# Nanobody swaps against a DUF4398 domain-containing protein

The nanobody covers a mostly helical surface of a DUF4398 domain-containing protein from a Desulfobacteraceae bacterium, where proline, leucine and phenylalanine side chains lie among acidic residues and lysines. All structures and binding effects here are computed predictions, not experimental findings.

Target sequence: MLKEKTIRKFIGISVLTLSLLSGACASGTPPVAKISDVENAIVRARESTAMTYAPLDLKFAEEKLKEAKSLVAQKDYLSASQLLDEALIDAKLAEAKSRSEREKMQTAEMRESIDQMRKEIERKSQGQ

Starting nanobody: QVQLVESGGGLVQAGGSLRLSCAASGFTISLNPAGWYRQAPGKEREFVAAISGSGRYIYYADSVKGRFTISRDNAKNTVYLQMNSLKPEDTAVYYCAVRRRTPGDPYEGRYYWGQGTQVTVSS

This is the structural model for those sequences.
């Protein structure tokens, strides 16, 4: 793939010259560390049950990671890096929202348990 | 109050088409991410399609790519799922989900789910 972008004597290739300039700007380092960061953030979000509590945010993170890997394969490292930044935000949001929703559910269950215990204590103190 | 109502489900023969609608009331869907999920009897709810708040990002489950299209009409406050080339394995209850923005924090918000609409595809 890289070799096919090499300078060949194609007639009328003003656009290729412009593409080579763009390729030079985009031929920096692959964003390998960002890929790993996003992958780890998605694992943490899934462990926080984000498939239940933040499914859209998790899905966007996963799909952006997949798309960014395709951009890396195309050597478009700038676009890949920008998309990975967005994916990381979505994954961290999915984790945070999932933890918040789980805590709300646990608090509501605890309140209901306390209310049931109060009612039972009151019933027993009245001889029932 | 805040509500999502799905419609457009029904019985259709394999190879047919249906268009699902998800109408929001009590809030404006503009700039809010939305998606469709489905659940067949005895199975976990699974992802079908999602559209970002801006509409810039649209994603599909592999099983529906090329057959289903998600779209939004902000003027009608509605999200759509166009389902073409339906198969018996598409039979499920289809749910709309929207993440409603919290004013002042575009990443904070509540998830709302519709009650679901049944899609049945006969062979």

Numbering runs sequentially along each chain, not by an antibody scheme. Swaps are always in the binder, and target residues are marked as such. Each trial modifies the reference, the best design so far, and is compared with it. Swaps carry forward only where stated.

## Trial 1: Y57F + Y107E + Y111K

In CDR2, Y57 lies against target F60, K64 and L83 and hydrogen-bonds to target E86. In CDR3, Y107 touches target L93, while Y111 covers target A54, P55, L56 and K97 and hydrogen-bonds to target D57. What happens when these tyrosines change?

Result: Predicted binding is much weaker, and no reliable pose emerges. Lost aromatic surface and hydrogen bonds are plausible causes, though no single swap can be blamed.

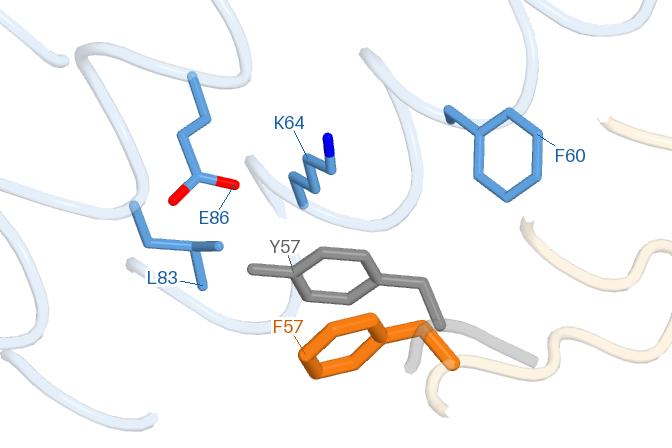
Y57F overlaid on the reference pose, with the old side chain gray, the new one orange and target F60, K64, L83 and E86 blue. Throughout, dashed lines are the polar contacts of just the one model drawn; a bond that most other predictions lack is treated as absent in the text.

## Trial 2: A34I + Y111N

A34 in CDR1 grazes target L56, which Y111 contacts while bonding to target D57. How does a larger residue at 34 combine with a smaller one at 111?

Result: The pair is computed to be strongly unfavorable, leaving the binder's placement uncertain. Asparagine probably cannot match tyrosine's reach, and isoleucine may crowd its surroundings.

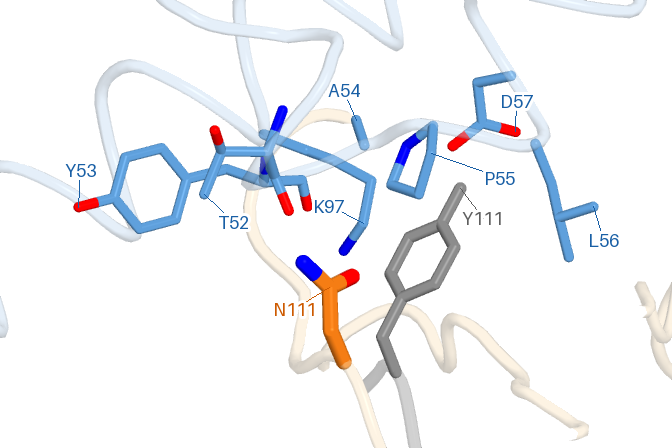
Y111N overlaid on the reference pose, near target P55, L56, D57 and K97.

## Trial 3: A50S + Y107R

A50 in CDR2 rests against target F60, and Y107 against target L93. What do more polar side chains do here?

Result: They are predicted to diminish binding. There is no dependable structure, but a hydroxyl and a charge may be poor partners for these hydrophobic residues.

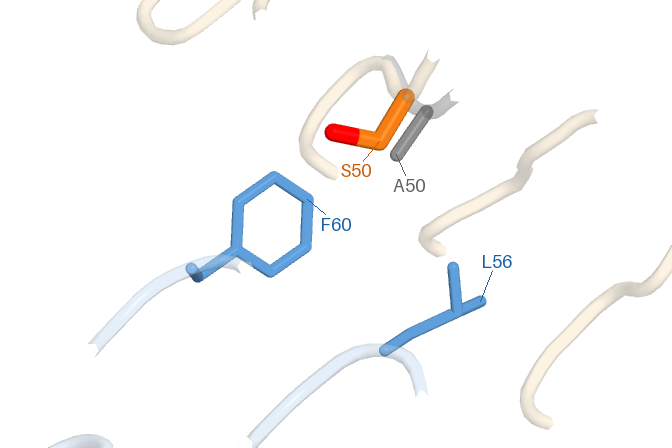
A50S beside target L56 and F60.

## Trial 4: R56Y + A97Y

R56 in CDR2 brushes target E86, and A97 in CDR3 just reaches target L56. How does tyrosine fare at both positions?

Result: Predicted binding is far weaker, with no settled pose. Position 97 lies at the base of CDR3, where a large ring may not fit.

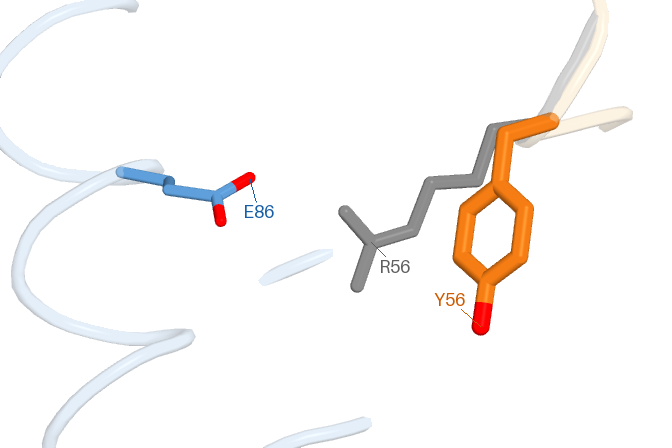
R56Y overlaid on the reference pose, near target E86.

## Trial 5: Y59M + Y107V + G109L

Y59 in CDR2 contacts target F60 and E63 and hydrogen-bonds to target E67. Y107 meets target L93, and the backbone of G109 in CDR3 bonds to target K97. What follows from making all three nonpolar and aliphatic?

Result: The combination is predicted to diminish binding sharply, and its contacts cannot be assigned. Methionine cannot replace the tyrosine hydroxyl, and leucine may distort a backbone shape that glycine allows.

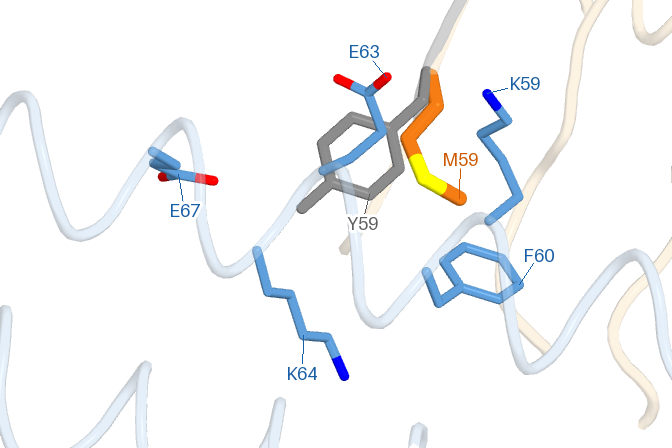
Y59M overlaid on the reference pose, near target F60, E63 and E67.

## Trial 6: A50V + I51R + Y59P

A50 and Y59 both lean on target F60, which I51 only skims. How does this reworking of CDR2 perform?

Result: It is computed to be highly unfavorable and yields no trustworthy pose. Proline removes the ring and may disrupt the strand, while the other swaps add bulk nearby.

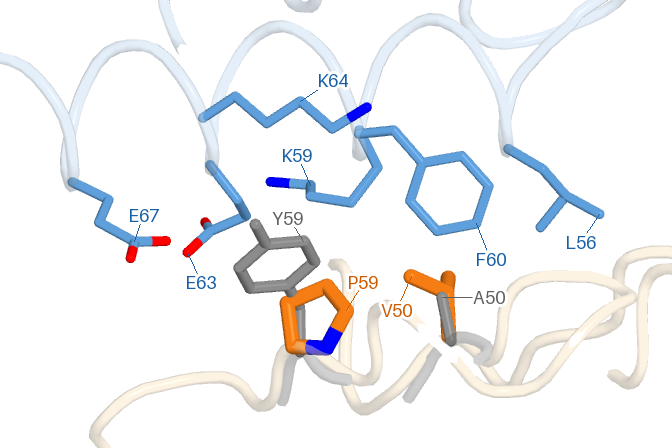
Y59P and A50V near target L56, F60, E63 and E67.

## Trial 7: Y57R + D105N + R110K

Y57 contacts target F60, K64, L83 and E86. In CDR3, D105 has no steady partner and R110 grazes target K97. What does a shift toward positive charge do?

Result: Predicted binding is stronger, and all three swaps enter the reference. R57 trades the tyrosine's contacts for a salt bridge with target E67, despite lying near the positive target K64. N105 still lacks a partner and K110 remains marginal, so the bridge is a plausible explanation, although it is not tested alone.

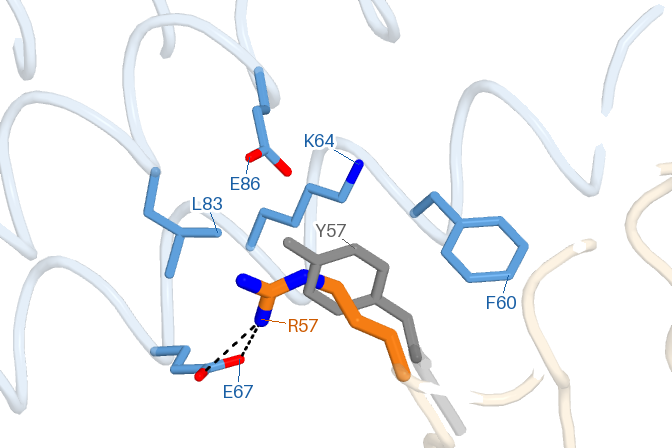
Y57R among target F60, K64, E67, L83 and E86.

## Trial 8: A50E + R101M

A50 sits against target F60, whereas R101 in CDR3 makes no lasting target contact. What is the effect of glutamate and methionine?

Result: Much weaker binding is predicted, with no clear binding geometry. Burying a carboxylate against a phenyl ring is probably costly, though R101M may contribute.

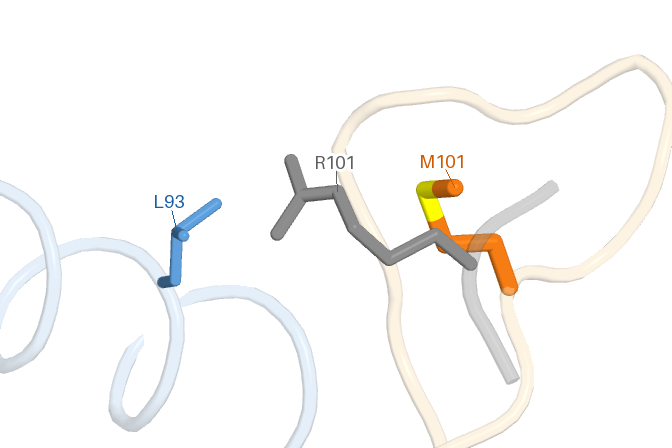
R101M overlaid on the reference pose, with target L93.

## Trial 9: R56S + G104N

In the current reference, neither R56 in CDR2 nor G104 in CDR3 consistently touches the target. Does changing them matter?

Result: The pair is predicted to boost binding and carries forward. Neither new residue engages the target steadily, so contacts do not explain the gain.

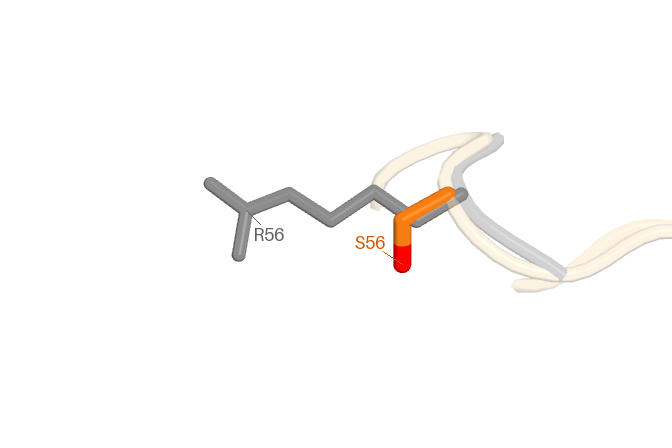
R56S, with no target residue close enough to draw.

## Trial 10: G35S + Y111R

G35 in CDR1 lightly touches target L56. Y111 rests on target A54, P55, L56 and K97, with hydrogen bonds to target L56 and D57. How do serine and arginine compare?

Result: These swaps are computed to be very unfavorable, and the pose is unresolved. Arginine could in principle pair with target D57, but probably cannot reproduce the ring's fit.

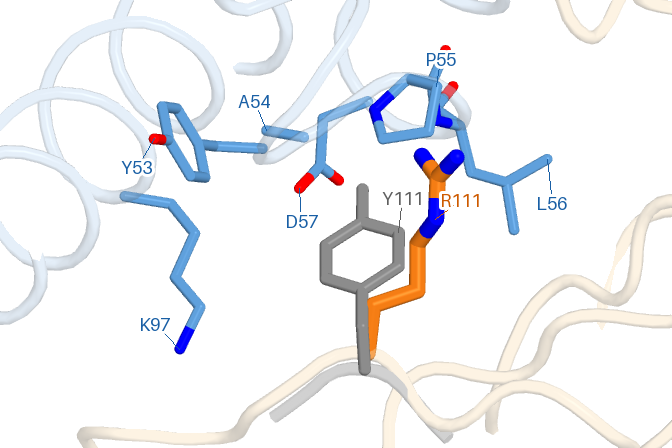
Y111R overlaid on the reference pose, near target P55, L56, D57 and K97.

## Trial 11: G35Y + R57G

G35 skims target L56, and R57 now forms salt bridges with target E67 and E86. What if one position gains a side chain and the other loses it?

Result: Predicted binding becomes far weaker, without a reliable complex. Glycine cannot form either bridge, and tyrosine may collide with target L56.

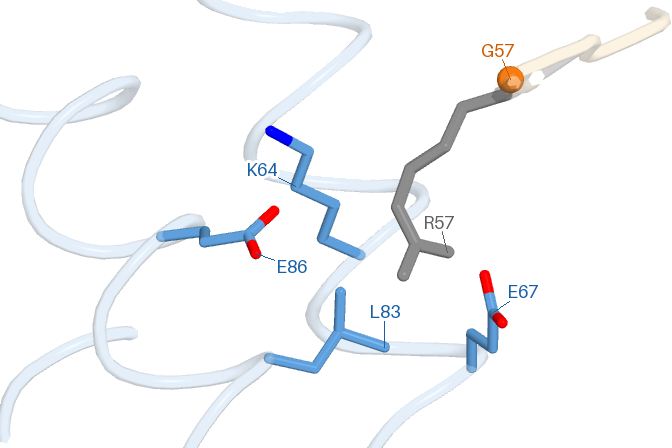
R57G overlaid on the reference pose, near target K64, E67, L83 and E86.

## Trial 12: Y59D + Y107S + Y111T

Y59 touches target F60, E63 and E67, and Y111 spans target A54 to D57. Y107 meets target L93 in the starting design. How do short polar residues fare?

Result: They are predicted to diminish binding greatly, and no arrangement is convincing. Removing the rings likely leaves gaps, and D59 may repel the target's glutamates.

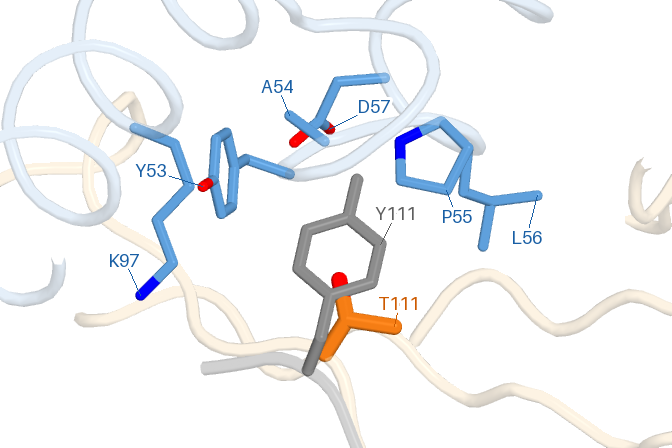
Y111T overlaid on the reference pose, near target P55, L56, D57 and K97.

## Trial 13: G35Q + Y59F

G35 borders target L56, while Y59 lies on target F60 and E63 and bonds to target E67. What comes of enlarging position 35 and removing the hydroxyl at 59?

Result: The change is computed to be strongly unfavorable, with uncertain contacts. Crowding by glutamine or loss of the hydrogen bond could each account for it.

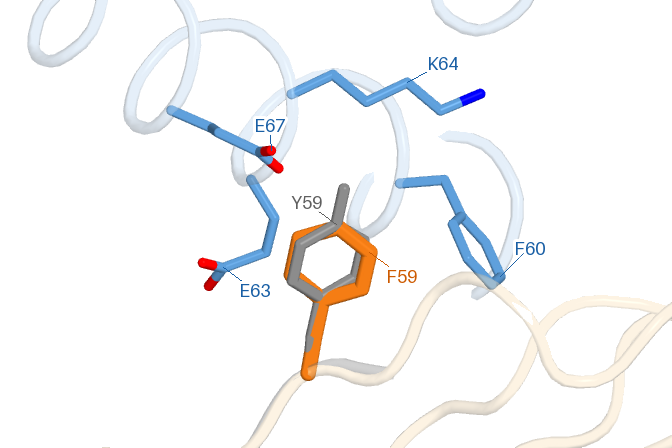
Y59F overlaid on the reference pose, near target F60, E63, K64 and E67.

## Trial 14: P33N + R100E

P33 in CDR1 rests on target F60, and R100 in CDR3 has no regular target partner. What do an amide and a charge reversal bring?

Result: The pair is computed to be favorable and joins the reference. N33 keeps the contact with target F60, E100 has no steady partner, and binder P106 now meets target L93. A subtle change in loop shape may be responsible, but neither swap can be credited alone.

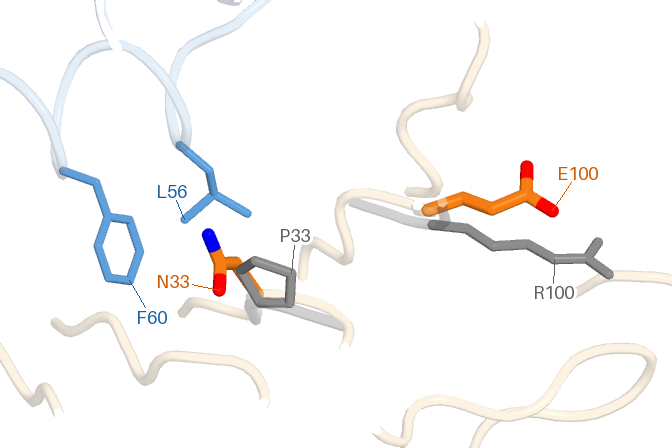
P33N and R100E with target L56 and F60.

## Trial 15: S52N + Y59S

S52 in CDR2 and Y59 both touch target F60, and Y59 also contacts target E63 and hydrogen-bonds to target E67. What happens when the first grows and the second shrinks?

Result: Predicted binding is much weaker. N52 still meets target F60, but S59 only brushes target K59. Binder R57 loses its bridge to target E86, binder P106 leaves target L93, and binder Y37 shifts its hydrogen bond from the backbone of target P55 to that of target L56. Losing the tyrosine probably unsettles the wider interface.

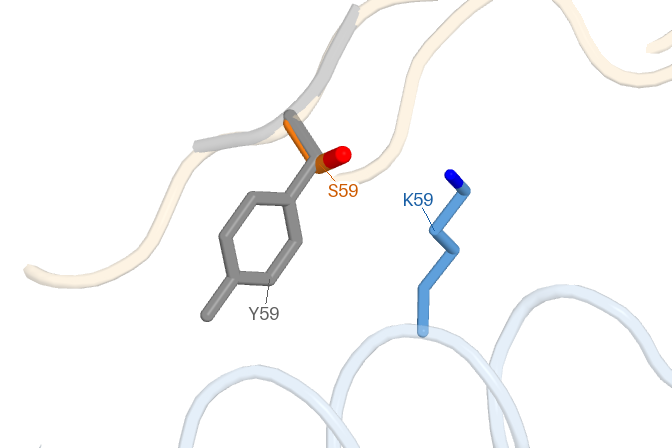
Y59S near target K59, with the old binder overlaid on the new pose.

## Trial 16: G35Y + G109S

G35 just reaches target L56, and the G109 backbone bonds to target K97. What does giving both glycines a side chain do?

Result: This is predicted to diminish binding markedly, and the binder cannot be placed reliably. Position 35 may lack room, or position 109 may need glycine's flexibility.

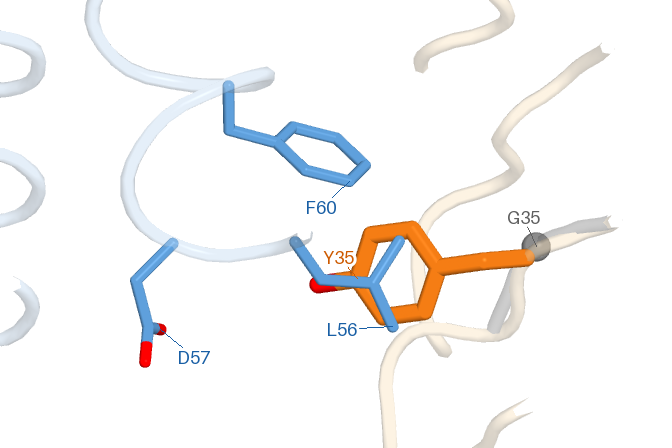
G35Y overlaid on the reference pose, near target L56, D57 and F60.

## Trial 17: V98S + P106R

In CDR3, V98 grazes target L56 and P106 lies against target L93. How do polar replacements perform?

Result: Predicted binding is weaker. S98 still grazes target L56, but R106 finds no steady partner. Binder Y37 and R99 lose packing against target L56 and D57 respectively, and binder R57 loses its bridge to target E86. The valine or proline may help hold CDR3 in shape.

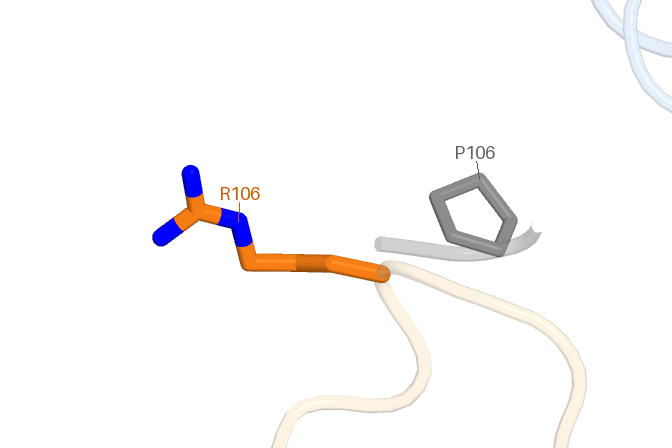
P106R, with the old binder overlaid on the new pose and no target residue close enough to draw.

## The resulting design

The best design is the reference from trial 14, carrying P33N + R56S + Y57R + R100E + G104N + D105N + R110K. Its predicted binding is far stronger than that of the starting nanobody, and its interface is modelled with confidence.

Final sequence: QVQLVESGGGLVQAGGSLRLSCAASGFTISLNNAGWYRQAPGKEREFVAAISGSGSRIYYADSVKGRFTISRDNAKNTVYLQMNSLKPEDTAVYYCAVRERTPNNPYEGKYYWGQGTQVTVSS

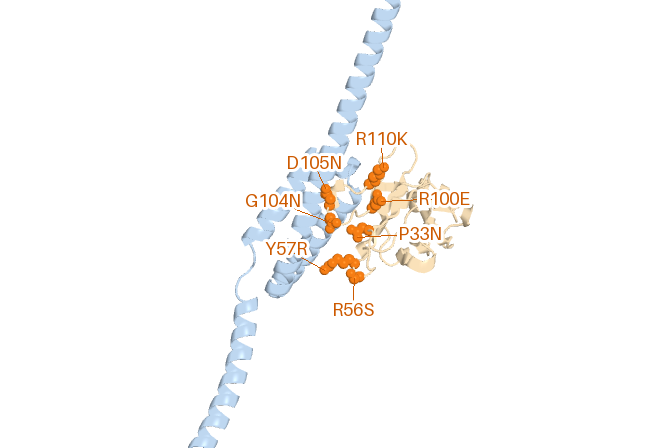
The whole final complex, with the target pale blue, the binder pale orange and side chains that differ from the start as orange spheres.

## What this target wants from a binder

The predictions favor aromatic cover around target P55, supplied by binder Y111 and framework residues Y37 and W113. Target D57 takes hydrogen bonds from binder Y111 and a salt bridge from binder R99. Target F60 is surrounded by the binder's compact N33, A50 and S52 and by Y59, which also bonds to target E67. Arginine at binder position 57 suits target E67 and E86. Binder F47, P106 and Y107 add packing against target K59, L93 and A96 respectively, and the binder's G109 backbone bonds to target K97.

Because swaps are always combined, lessons about single positions remain inferences. The predictions favor keeping the binder's tyrosines at 59, 107 and 111 and its glycines at 35 and 109, and avoiding bulk or polarity at 50 and large side chains near target L56. They leave more room for change at peripheral binder positions such as 100, 104 and 105.